The starting design was an 89-residue helical minibinder that lay with its first helix across the target, a bacterial phosphopantetheine attachment site domain.

Target: MRGSKPLADAERTQTEAAITALVSRALGDPQQPKPQPHDEFRALGLDSQSLVALIATVERQFGIQFGLDTPPEAFASIAQLTDEVRRLSSAQIAN

Starting design: SPPPPEERIILEYILRILRIIVRFIIYLIIYIKIQIYWRRAELAAEAPGEGSEEEERELEELERLQRELERIYYRVEREISEVEAILAQ

The two are predicted to dock like this:
Amino acid sequence: MRGSKPLADAERTQTEAAITALVSRALGDPQQPKPQPHDEFRALGLDSQSLVALIATVERQFGIQFGLDTPPEAFASIAQLTDEVRRLSSAQIAN
Amino acid sequence: SPPPPEERIILEYILRILRIIVRFIIYLIIYIKIQIYWRRAELAAEAPGEGSEEEERELEELERLQRELERIYYRVEREISEVEAILAQ
């Protein structure tokens, strides 16, 4: 059963890399190590105002809108944000 | 029966304003949800009985604010749906 898993993995990695770049810019410290996918944004020092600004940037870049059905855990790390972006891209583009 | 051309223009303008208002409300709710999520994580990390009553009251106030904002969101969304239905006639 050779579904679209390798292609889906590549799309996820590409989305994750784009979000990682956005997070790095939001952190604003070029000496800070590259954030890792499971690093929590709170532990990286991202305040909630900067996180909301990042969320708005992500909406624009990926052509999606976060809504009330998005759980706050989706905004906790790069990996979780990537998963939610991919979920919304599938649902909102298909509609 | 479709609205007259003048009313359609006004309704489309109102719809654009309402959609902007909805986006603001959504960002406020997201901000509050993040604050609640982080505050709950902080309280869960504290030893039992060491949590501040003030911190718990602040969390309850944020949760109440979230519910109020959600109520406003659903009201505005209903208005948007009503205008969209008129414009679709």

In the middle of that helix, I30 and I34 met a hydrophobic patch around target L51 and F75, with W38 alongside. Salt bridges flanked them, from R23 to target E59 and from E42 to target R42, while Y73 on the second helix reached target L68. All structures and binding effects described here were computed by a predictive model, and none was measured experimentally.

Round 1 combined I30→V, Q35→S and W38→Y. I30 had touched target F75, Q35 had hydrogen-bonded to target S48, and W38 had covered target R42, D47, S48 and L51. The variant ranked worse and was dropped. V30 kept its contact, but S35 lost the hydrogen bond and Y38 met only target R42, suggesting that the smaller side chains covered too little surface.

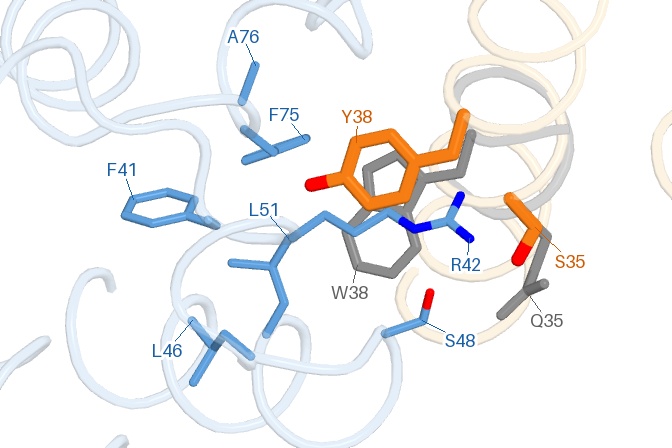
W38→Y and Q35→S near target R42, S48 and L51, with old side chains gray, new ones orange and target residues blue. The close-ups each come from a single predicted structure, whose polar contacts are dashed; a bond that most other predictions lack is treated as absent in the text.

Round 2 introduced I26→M and A41→Q. I26 had grazed target F66 and G67, while A41 had no steady partner. The pair was expected to enhance affinity and became the parent sequence for subsequent swaps. M26 settled against target G67 and L68, and Q41 brushed target E40. I30 also gained target I55, and W38 a backbone hydrogen bond with target R42. Flexible methionine may have fitted the loop better, though neither swap was tested alone.

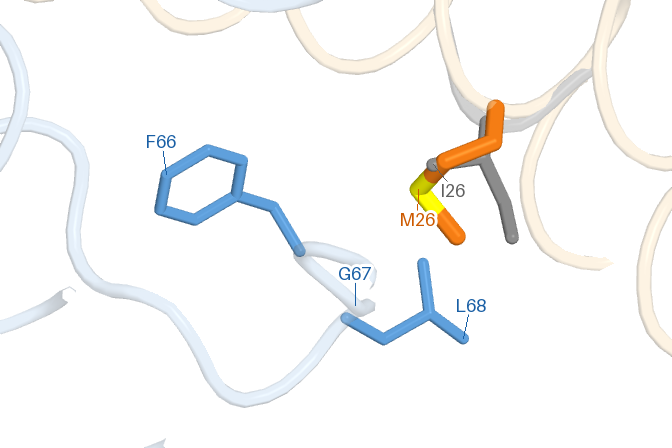
I26→M beside target F66, G67 and L68.

Round 3 made M26→N, I30→D and I34→Y. The methionine had rested on target G67 and L68, and the isoleucines on target L51, I55 and F75. A large predicted loss followed. The variant could not be placed reliably, leaving its contacts unknown. Burying a charge and crowding the hydrophobic patch were plausible causes.

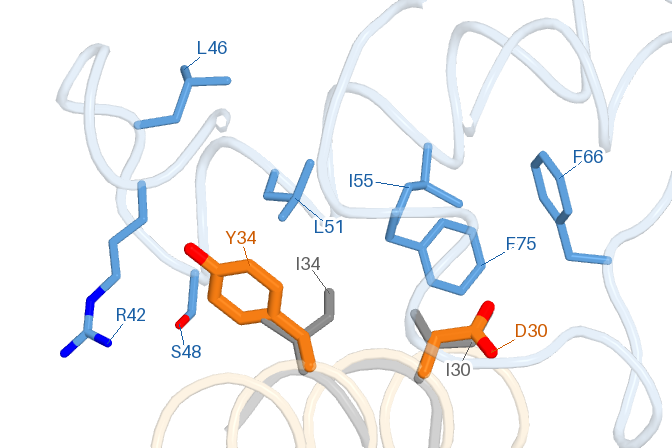
I34→Y and I30→D, overlaid on the parent's pose, near target L51, I55 and F75.

Round 4 tried I30→W, W38→V and E42→Y. I30 had contacted target I55 and F75, while W38 and E42 both engaged target R42. This was a far poorer predicted binder. W30 reached target F66, G67, T70 and F75, but I34 lost target F75, V38 retained only target R42, and the salt bridge vanished. Added bulk at position 30 apparently could not offset these losses.

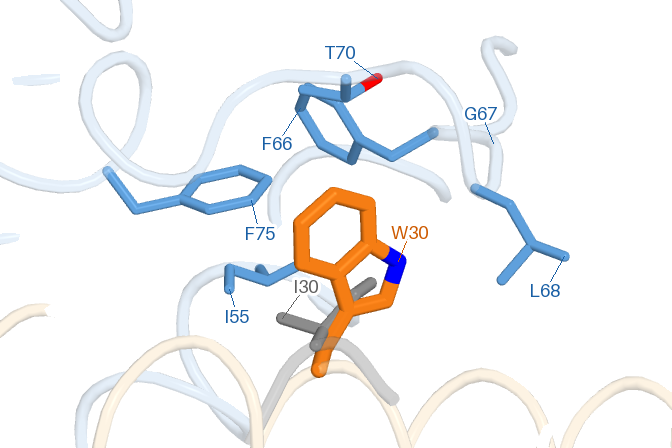
I30→W among target I55, F66, G67, T70 and F75.

In round 5, R23→N, K33→S and Y37→N replaced, respectively, a salt bridge to target E59, hydrogen bonds to the backbone of target L68 and T70, and a ring against target P72, E73 and A76. The design ranked far worse. N23 had no stable partner, and S33 and N37 only skimmed target P72. Y27 and I34 also lost contacts, so the short polar residues may have loosened the whole helix's fit.

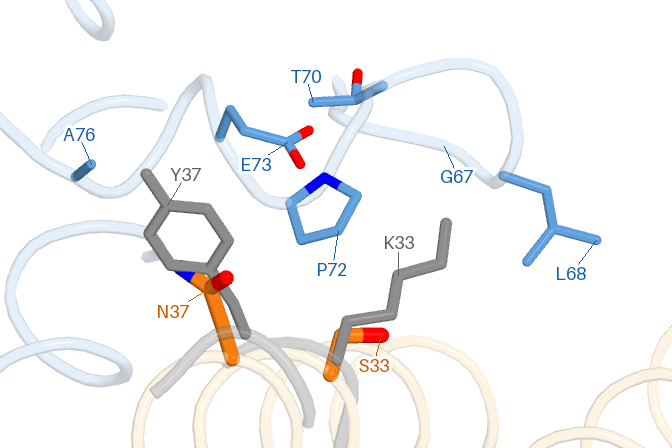
Y37→N and K33→S near target L68, T70, P72 and E73.

Round 6 paired I34→V, at target L51 and F75, with Y37→N, at target P72, E73 and A76. These swaps were expected to reduce affinity. V34 kept both partners, whereas N37 held only target P72. Thinner packing at either position could have been responsible.

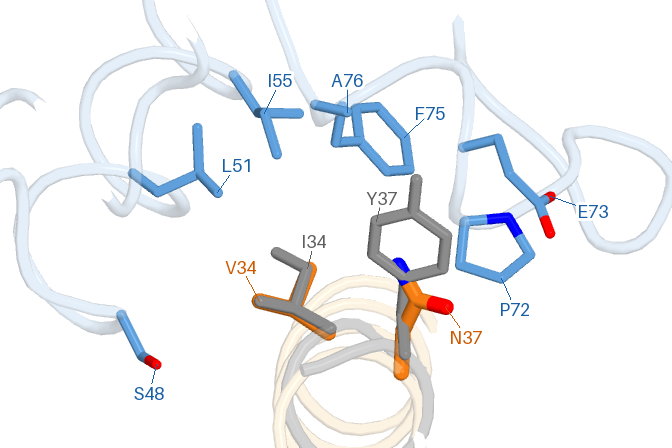
I34→V and Y37→N near target L51, P72, F75 and A76.

Round 7 applied R23→H to the partner of target E59 and Q65, and W38→E to the ring spanning target R42, D47, S48 and L51. The variant was expected to be a much weaker binder. H23 kept target Q65 without the salt bridge, and E38 scarcely reached target R42 and S48. Glutamate probably could not replace tryptophan's broad surface, although H23 may have contributed.

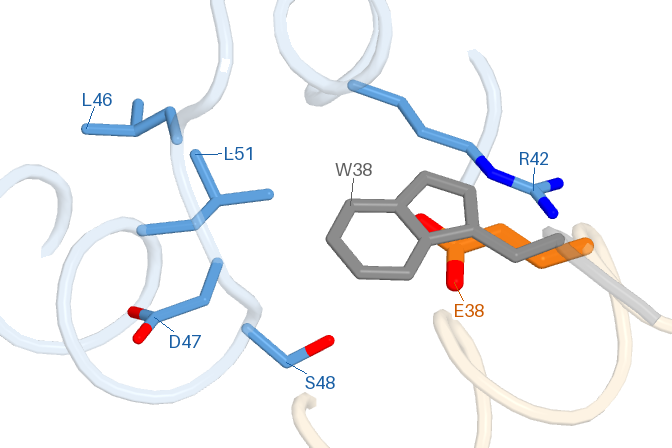
W38→E beside target R42, D47, S48 and L51.

Round 8 tested Y31→S and Q41→H. Y31 had lain against target S48 and V52, and Q41 had lightly touched target E40. Predicted affinity was essentially unchanged, and the parent sequence stayed. S31 made only glancing contacts, H41 made no lasting ones, and Q35 lost its hydrogen bond, suggesting that these interactions added little.

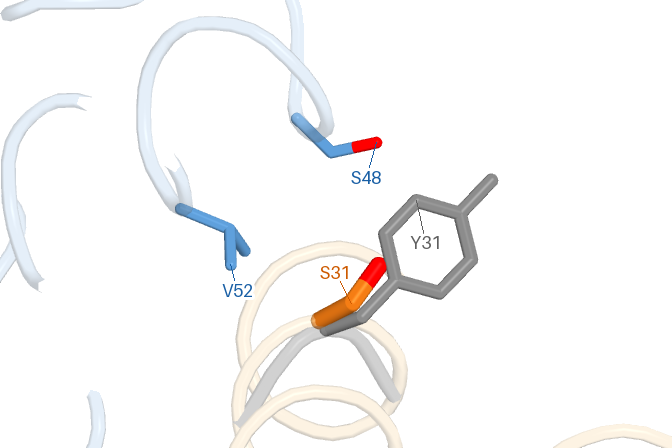
Y31→S next to target S48 and V52.

Round 9 brought together R23→H, K33→Q and E42→L, altering both salt bridges and the hydrogen bonds to target L68 and T70. The predicted loss was large. H23 hydrogen-bonded to target E59, Q33 grazed target T70 and P72, and L42 still leaned on target R42. Giving up both charge pairs at once was a likely cost.

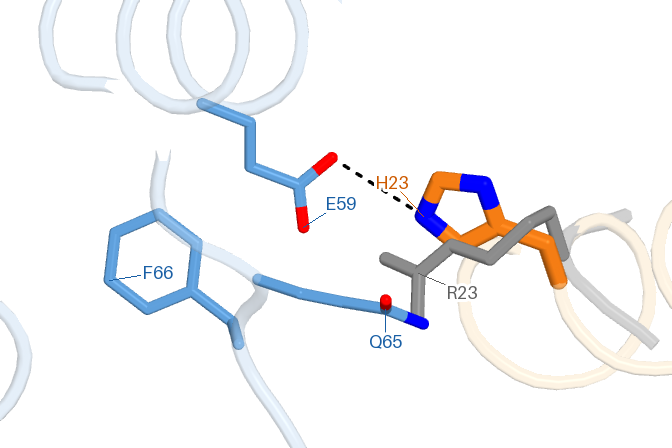
R23→H near target E59, Q65 and F66.

Round 10 made K33→I, E42→D and E55→L. K33 had bonded to the target backbone, E42 had paired with target R42, and E55 on the second helix had no steady target contact. The result was a better predicted binder and became the parent sequence. I33 packed against target P72, D42 kept the salt bridge, and L55 remained unengaged. Nonpolar contact with proline may have outweighed lysine's hydrogen bonds, but no swap was isolated.

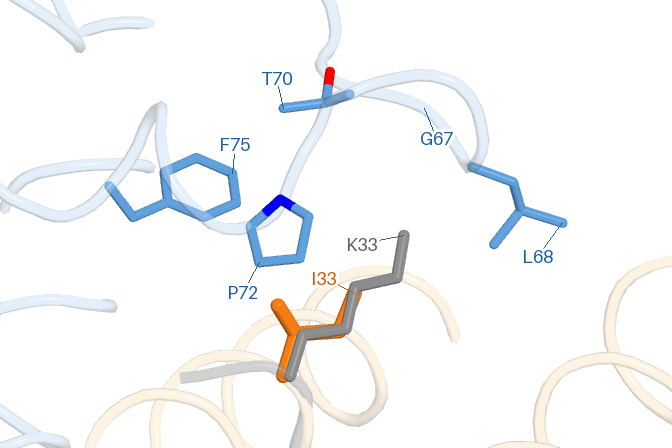
K33→I near target L68, T70 and P72.

Round 11 placed E70→W and Y74→W on the second helix, where both original residues touched target L68. The variant ranked worse. Both tryptophans met that leucine, but binder M26, I29 and Y73 all lost it, as though the larger rings had displaced their neighbors.

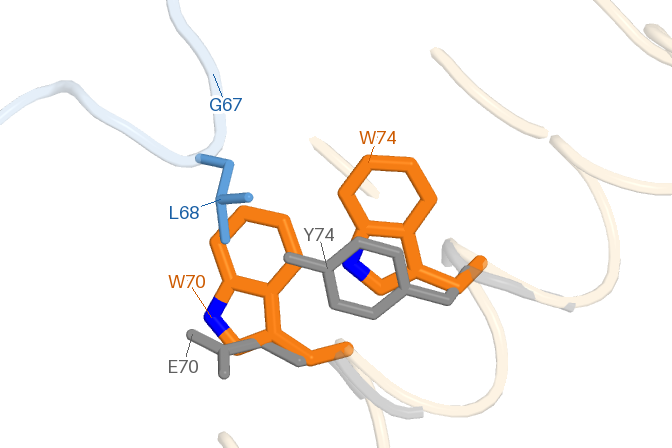
E70→W and Y74→W beside target G67 and L68.

Round 12 combined R23→Q and Q35→E. R23 had engaged target E59, Q65 and the F66 backbone, and Q35 had bonded to target S48. The design ranked about level and was not adopted. Q23 only brushed target E59, while E35 kept the hydrogen bond. New packing of I34 on target S48 and W38 on target L51 may have compensated, or the salt bridge may have been dispensable.

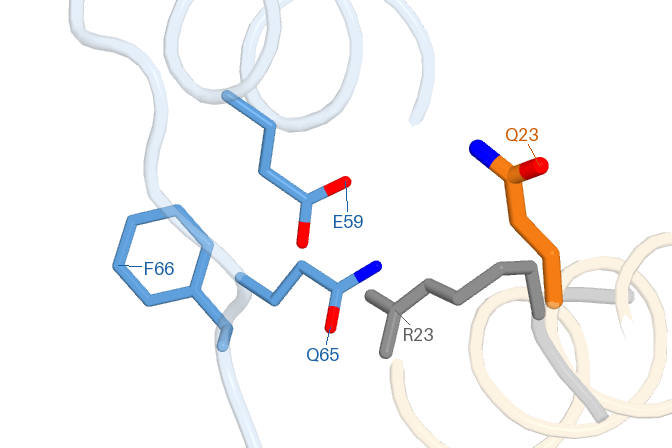
R23→Q near target E59, Q65 and F66.

Round 13 repeated R23→Q with Y27→H and R39→K. Y27 had contacted target V52, A56 and E59, and R39 had sat near the like-charged target R42. Little change in affinity was predicted, so the parent sequence stood. Q23 again lacked the salt bridge, but H27 kept target A56 and the hydrogen bond to target E59. K39 made no steady contact and Q41 bonded to target R42, possibly balancing the losses.

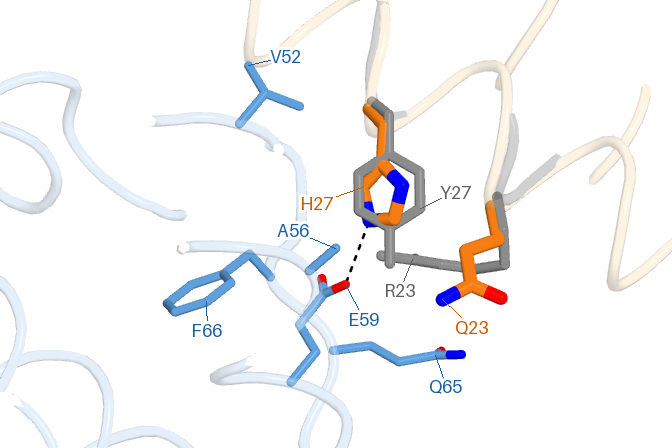
Y27→H and R23→Q near target V52, A56, E59 and Q65.

Round 14 introduced Y37→K and Y73→F, whose tyrosines had touched target P72, E73 and A76, and target L68, respectively. The ranking hardly moved, and neither swap was kept. F73 preserved its contact, while K37 only skimmed target E40 and A76. The contacts did not clearly explain why losing the ring at position 37 was tolerated here.

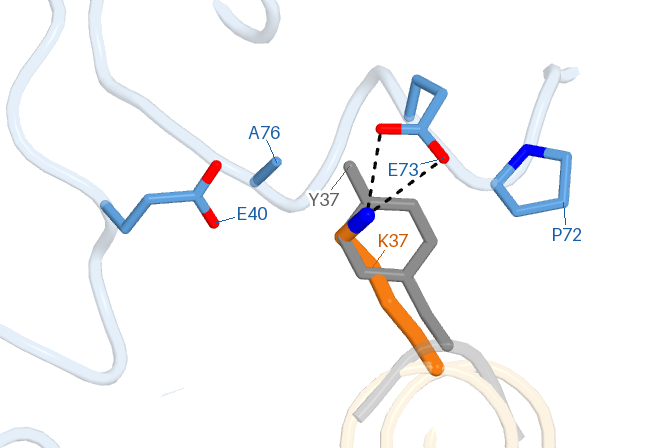
Y37→K among target E40, P72, E73 and A76.

Round 15 tried R23→P, I29→G and D42→Y, at residues that had engaged target E59, L68 and R42, respectively. The swaps were expected to reduce affinity sharply. P23 had no steady partner, G29 hardly reached target L68, and Y42 hydrogen-bonded to target R42 without a charge pair. Despite some new contacts elsewhere, both salt bridges were gone, and proline and glycine probably destabilized the helix.

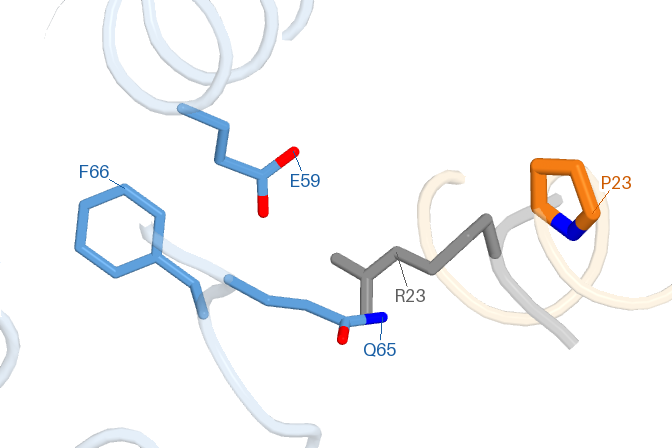
R23→P near target E59, Q65 and F66.

Round 16 combined R23→Y, Y31→S and Y74→W. R23 had paired with target E59, Y31 had covered target S48 and V52, and Y74 had met target L68. The outcome was a predicted loss. Y23 found no stable contact, S31 grazed target V52, and W74 stayed on target L68. Because Y31→S had been tolerated in round 8, the other swaps were the likelier causes.

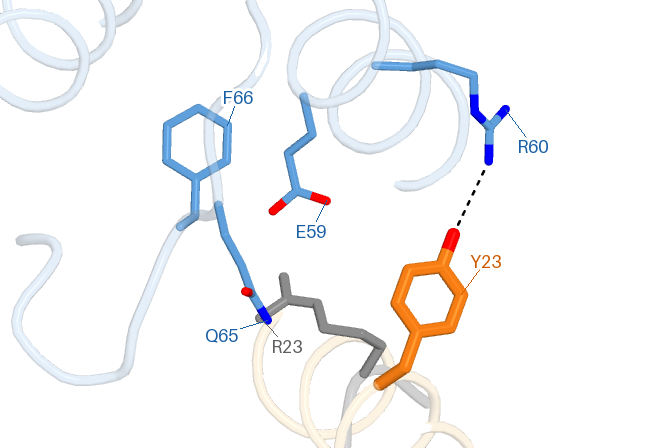
R23→Y near target E59, R60, Q65 and F66.

The best design was the parent sequence from round 10, carrying I26→M, K33→I, A41→Q, E42→D and E55→L. It ranked far better than the start, and its interface was predicted with confidence.

Final design: SPPPPEERIILEYILRILRIIVRFIMYLIIYIIIQIYWRRQDLAAEAPGEGSEELERELEELERLQRELERIYYRVEREISEVEAILAQ

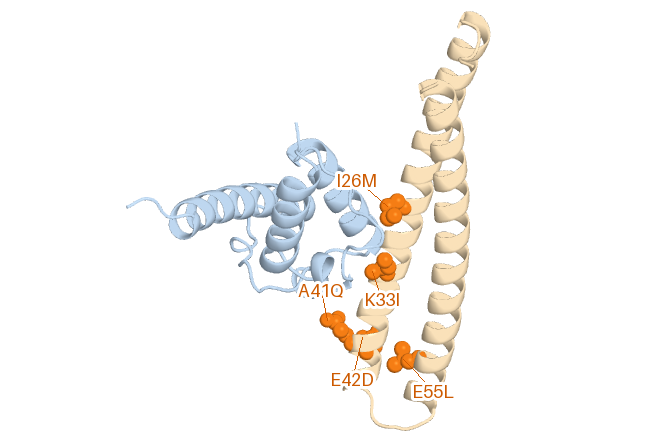
The final complex, with the target pale blue, the binder pale orange and side chains that differ from the start as orange spheres.

Overall, the predictions favored a helix with a closely fitted hydrophobic face, although grouped swaps left each position's role an inference. That face placed I30 and I34 on target L51, I55 and F75, with M26 and I29 on target L68, I33 on target P72, and the broad ring of W38 across target R42, D47 and S48. An acidic residue at binder position 42 suited target R42, and every variant lacking it or W38 ranked lower. Arginine at position 23 complemented target E59, though glutamine was tolerated, and positions 27, 31, 35, 37 and 41 allowed some variation. The predictions disfavored combinations that put charge or extra bulk on the central patch, short polar residues at positions 33 and 37, tryptophans around target L68, or proline and glycine within the binding helix.